Target, a bacterial DUF2314 domain-containing protein: MEPIFRHIRKSDKEIDKAHRQCSDTINRFIEMVKIGGESTYMAKLSFRDPEKSEQEGMDHIFYLWLSDVLYHPDTNLLSGIFFEIPDGFEKWHQIGQRLGFDPEDVFDWMVIDKGHAKGAYTLRVSRERLATEQERKDFDLYIGVASYE

Starting nanobody: QVQLVESGGGSVQAGGSLRLSCAASGSTSSININGWFRQAPGKEREGVAALIRSGGITYYADSVKGRFTVSLDNAKNTVYLQMNSLKPEDTALYYCAAARFVNMDDPLNTPYRYWGQGTQVTVSA

The target site centers on strand residues Leu45 to Arg48 and Gln97 to Phe101. Around them lie His72, Leu77, the loop pair Asp74 and Thr75, Trp92, and the acidic Asp102, Glu104 and Asp105.

Every structure and binding effect here comes from computation, not experiment. Numbering is sequential along each chain, not by antibody convention. Swaps are always in the binder, and each design is compared with the parent sequence, the best so far.

## Design 1

Binder Phe101, in CDR3, rests against target Leu45, Phe47, Leu99 and Phe101. Does Phe101Ser strengthen binding?

Prediction: No, binding weakens. The pose shifts, and serine touches target Pro3 and Leu99, probably too small and polar for the hydrophobic patch.

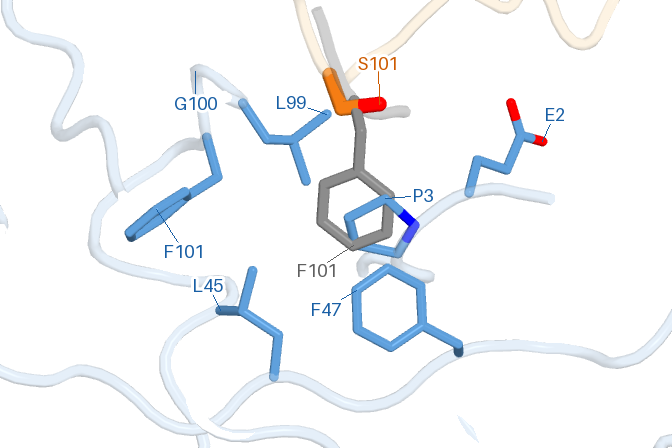
Phe101Ser near target Leu45, Phe47 and Leu99, with the old side chain gray, the new orange and target residues blue. Each close-up shows one of several predicted models, with close polar atoms joined by dashes; only those that persist from model to model count as bonds in the text.

## Design 2

Is Phe101Val, at that same hydrophobic patch, a worse binder?

Prediction: Yes, it is worse. Valine reaches only target Leu99, suggesting that hydrophobicity without the ring's size is insufficient.

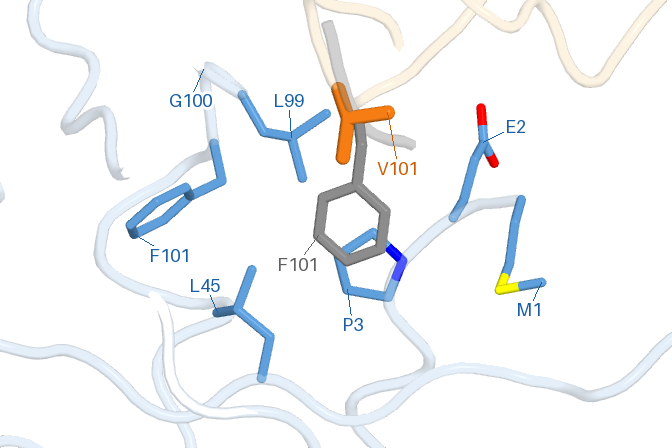
Phe101Val near target Leu45, Leu99 and Phe101.

## Design 3

Binder Ile57, in CDR2, touches target Asp74 and Thr75. Binder Arg100, in CDR3, forms a salt bridge with target Asp105 and a hydrogen bond to the target's Ser46 backbone. Is Ile57Val+Arg100Ile the better binder?

Prediction: No, far worse. No reliable binding mode emerges. Isoleucine cannot make arginine's polar bonds, a plausible cause, though neither swap is isolated.

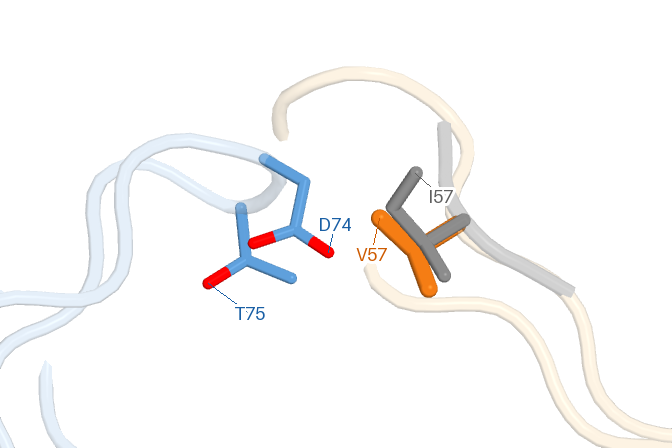
Ile57Val near target Asp74 and Thr75, superimposed on the parent's pose.

## Design 4

Binder Asp105, in CDR3, hydrogen-bonds to the backbone of target Arg98. Should Asp105Tyr raise or lower affinity?

Prediction: It should lower it sharply. Tyrosine lies against target Arg98 without the hydrogen bond, which may require aspartate's short reach.

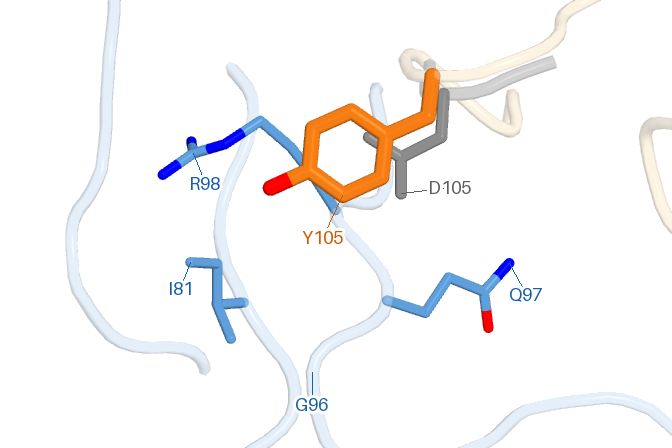
Asp105Tyr near target Gln97 and Arg98.

## Design 5

Binder Gly55, in CDR2, only grazes target Asp74 and Thr75. Does Gly55Asp bring stronger binding?

Prediction: No, binding weakens greatly. Aspartate contacts both residues and hydrogen-bonds to the target's Thr75 backbone. Repulsion from target Asp74, or losing glycine's flexibility, may outweigh these gains.

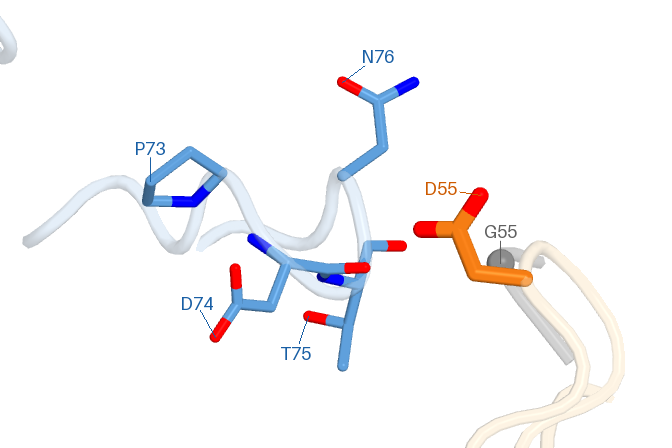
Gly55Asp near target Asp74 and Thr75.

## Design 6

Binder Arg100 links target Ser46 and Asp105. Is Arg100Pro worse at binding?

Prediction: Yes, much worse. The model finds no dependable placement. As with isoleucine, the missing charge and hydrogen bond are likely costs, and proline may also distort the loop.

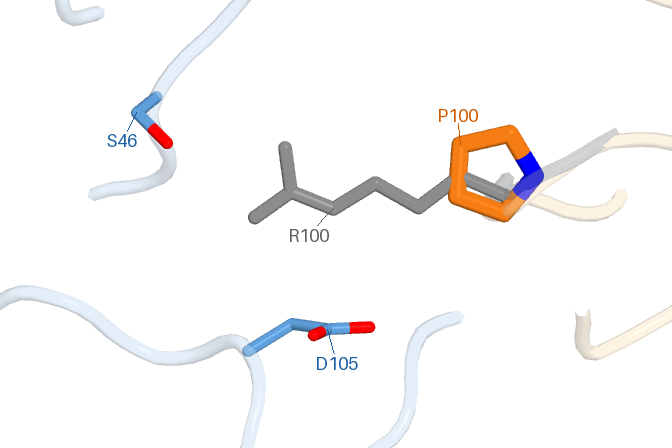
Arg100Pro near target Ser46 and Asp105.

## Design 7

Binder Asn32, in CDR1, sits at the fringe of target Asp102 and Asp105. Is Asn32Lys the better binder?

Prediction: Yes, it is better. Lysine forms salt bridges with target Asp102, Glu104 and Asp105; its length and positive charge apparently suit this acidic cluster. Asn32Lys joins the parent sequence.

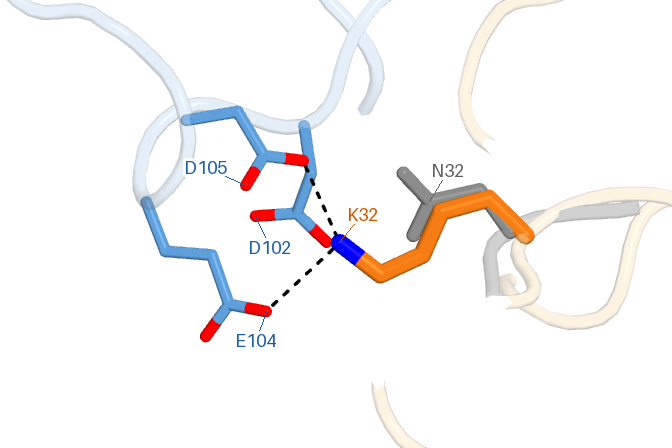
Asn32Lys near target Asp102, Glu104 and Asp105.

## Design 8

Binder Ile52, in CDR2, touches target Thr75. Binder Met104, in CDR3, lies against target His72, Arg98 and Gly100, bonding backbone to backbone with Arg98. Is Ile52Leu+Met104Gln expected to enhance or reduce affinity?

Prediction: A large reduction. The complex has no trustworthy arrangement. Altered branching at 52 or added polarity at 104 could spoil the fit.

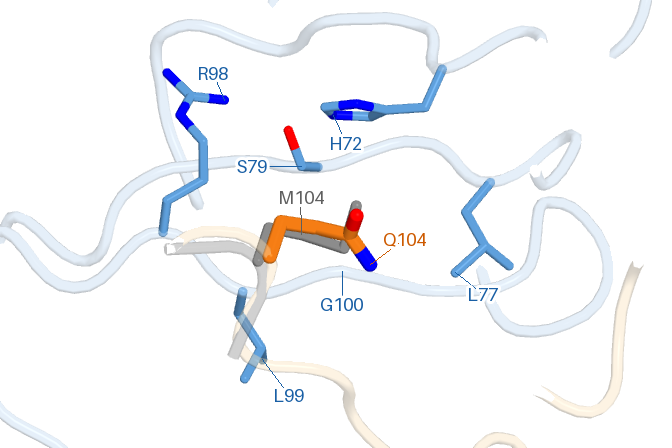
Met104Gln near target His72, Arg98 and Gly100, superimposed on the parent's pose.

## Design 9

In CDR3, binder Pro111 leans on target Trp92, while binder Tyr112 makes no lasting contact. Does Pro111Asn+Tyr112Phe strengthen binding?

Prediction: Yes, binding strengthens. Asparagine stays against target Trp92 and adds a hydrogen bond to its backbone. That may help, although Phe112, still without steady contact, could act indirectly. Both swaps carry forward.

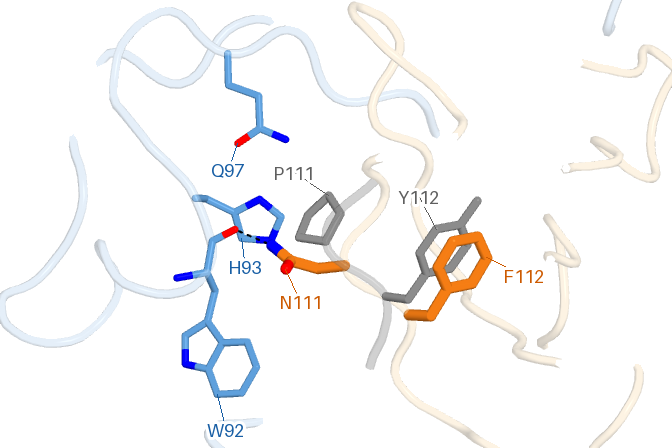
Pro111Asn+Tyr112Phe near target Trp92, His93 and Gln97.

## Design 10

Binder Ile52 rests on target Thr75 and Leu77, and binder Arg113, in CDR3, brushes target Arg48 and Pro50. Is Ile52Lys+Arg113Ile a worse binder?

Prediction: Yes, by a wide margin. No convincing complex forms. Lysine may be ill suited beside nonpolar target Leu77, but either swap could be responsible.

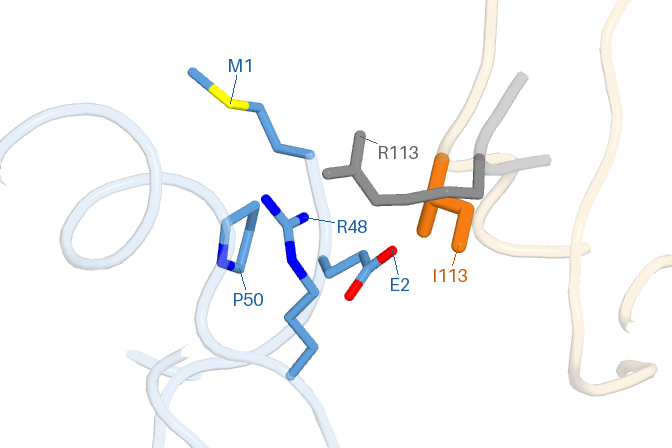
Arg113Ile near target Arg48 and Pro50.

## Design 11

Binder Ser29, in CDR1, skims target Glu104, and binder Asn111 hydrogen-bonds to the target's Trp92 backbone. Is Ser29Ile+Asn111His the better binder?

Prediction: No, it is worse. Isoleucine remains peripheral, while histidine still touches and hydrogen-bonds to target Trp92, though no longer through that residue's backbone. These modest changes do not clearly explain the loss.

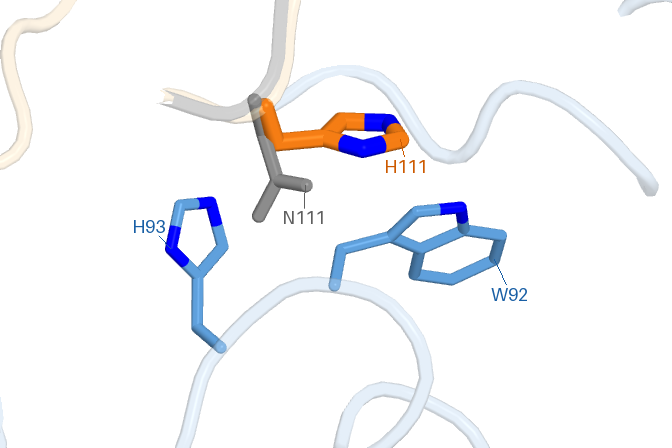
Asn111His near target Trp92 and His93.

## Design 12

Binder Ile57 contacts target Asp74 and Thr75, and binder Arg113 lies at the edge of target Arg48 and Pro50. Should Ile57Val+Arg113Asp raise or lower affinity?

Prediction: It should raise it. Valine keeps isoleucine's contacts, Asp113 makes no steady ones, and binder Arg100 regains its hydrogen bond to target Ser46, which had lapsed in the parent sequence. Removing a positive charge near target Arg48 may relieve repulsion. Both swaps are kept, and valine's tolerance here points to Arg100Ile as the likelier problem in design 3.

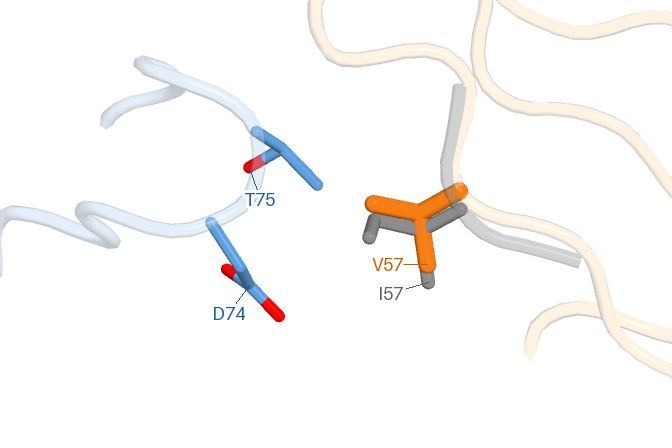
Ile57Val near target Asp74 and Thr75.

## Design 13

Binder Lys32 forms salt bridges with target Glu104 and Asp105, while binder Asp105 bonds to the target's Arg98 backbone. Does Lys32Val+Asp105Pro bring stronger binding?

Prediction: No, binding weakens. Valine touches target Leu77 instead of the acids, and proline hardly reaches target Arg98. Either loss of polar bonding could contribute.

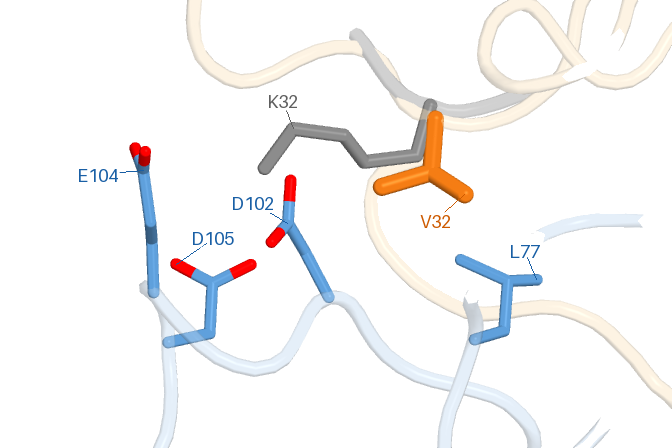
Lys32Val near target Leu77, Asp102, Glu104 and Asp105.

## Design 14

Binder Ser54, in CDR2, hydrogen-bonds to the target's Thr75 backbone, and binder Met104 covers target His72, Arg98 and Gly100. Is Ser54Gln+Met104Leu worse at binding?

Prediction: Yes, far worse. Glutamine touches target Thr75 but bonds to target Asp102 instead. Leucine keeps the backbone bond to target Arg98 yet no longer packs against it. Both original shapes may fit better, though their effects cannot be separated.

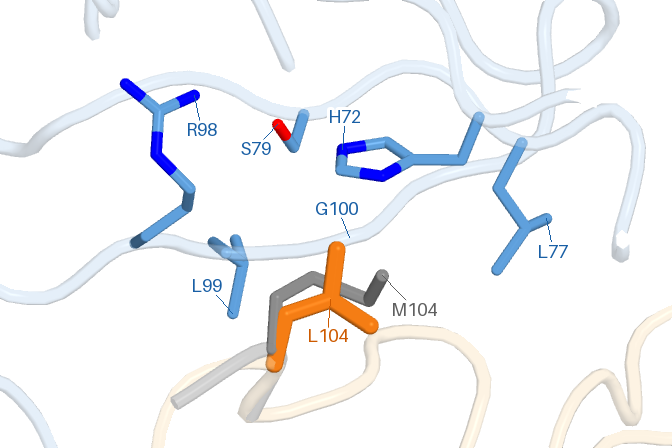
Met104Leu near target His72, Arg98 and Gly100.

## Design 15

Binder Lys32 pairs with the target's acidic cluster, and binder Phe101 fills the hydrophobic patch. Is Lys32Ser+Phe101Tyr the better binder?

Prediction: No, it is comparable. Serine gives up the salt bridges. Tyrosine retains the ring's contacts, touches target Asp105 and hydrogen-bonds to the target's Ser46 backbone, a bond binder Arg100 loses. Gains and losses may cancel; the parent sequence stays.

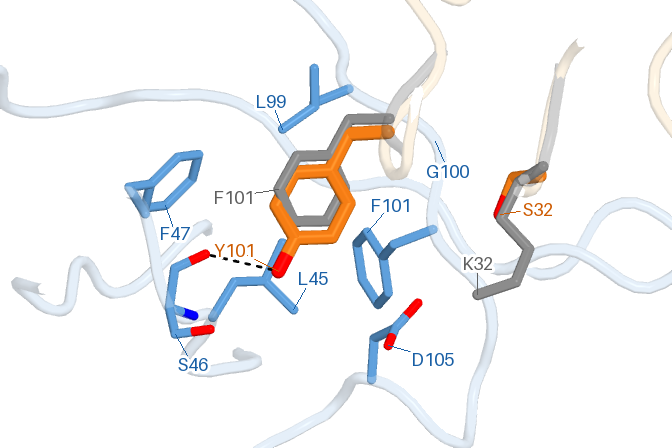
Lys32Ser+Phe101Tyr near target Leu45, Ser46, Phe47 and Asp105.

## Design 16

Binder Arg100 bonds to target Ser46 and Asp105, while binder Asn111 now simply rests on target Trp92. Is Arg100Ser+Asn111Phe expected to enhance or reduce affinity?

Prediction: A reduction. Serine loses both bonds, and phenylalanine contacts target Pro50 and Trp92. The extra packing probably cannot make up for the missing arginine.

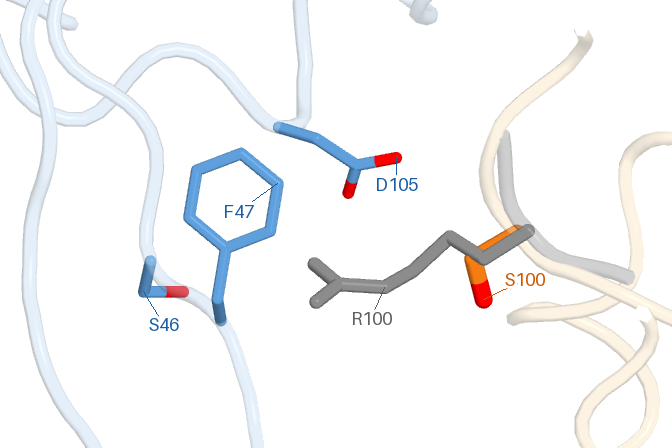
Arg100Ser near target Ser46, Phe47 and Asp105.

## Design 17

Binder Phe101 occupies the hydrophobic patch, and binder Asp105 holds the target's Arg98 backbone. Does Phe101Val+Asp105Glu strengthen binding?

Prediction: No, binding weakens greatly. Valine again reaches only target Leu99, and glutamate touches target Arg98 without the hydrogen bond. Binder Lys32 also trades its bridge to target Glu104 for one to Asp102. Valine was already costly alone; glutamate's lost bond suggests that length matters as well as charge.

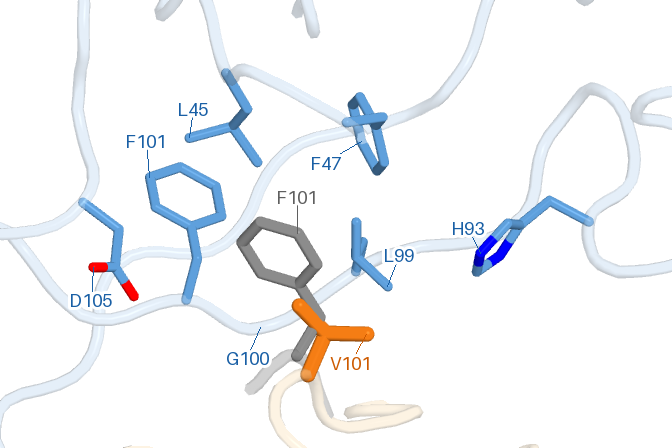
Phe101Val near target Leu45, Phe47, Leu99 and Phe101.

## What the predictions favor

Design 12, carrying Asn32Lys+Ile57Val+Pro111Asn+Tyr112Phe+Arg113Asp, is the best overall, with a confidently modelled interface and far better predicted binding than the start.

Final sequence: QVQLVESGGGSVQAGGSLRLSCAASGSTSSIKINGWFRQAPGKEREGVAALIRSGGVTYYADSVKGRFTVSLDNAKNTVYLQMNSLKPEDTALYYCAAARFVNMDDPLNTNFDYWGQGTQVTVSA

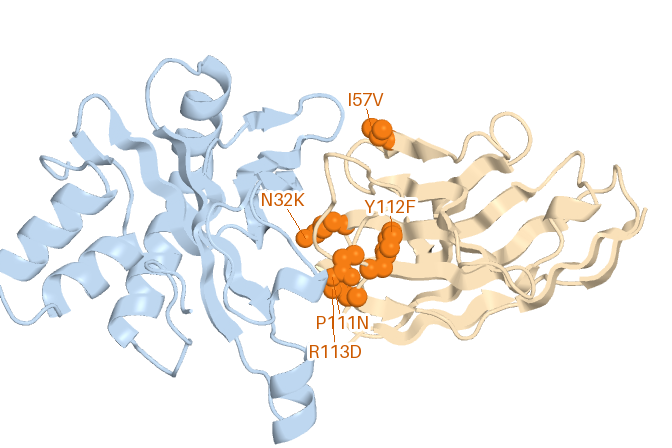
The final complex, with the target pale blue, the binder pale orange and side chains differing from the start as orange spheres.

The predictions favor a CDR3 core with an aromatic ring at binder 101 for the hydrophobic patch, arginine at 100 for target Ser46 and Asp105, and aspartate at 105 for the target's Arg98 backbone. Binder Val102 and Met104 pair their backbones with the target's strand, and methionine's flexible, nonpolar side chain appears worth keeping.

Around that core, they favor lysine at binder 32 facing the acids, although serine there with tyrosine at 101 does about as well. Beside the target's Thr75 loop, they favor binder Ile52, Ser54, Gly55 and a branched nonpolar residue at 57. Asparagine at 111 and aspartate at 113 have support only from paired swaps.

They disfavor shrinking the ring at binder 101, removing the charge at 100, lengthening the side chain at 105, or placing an acid at 55 beside target Asp74, even when that adds contacts.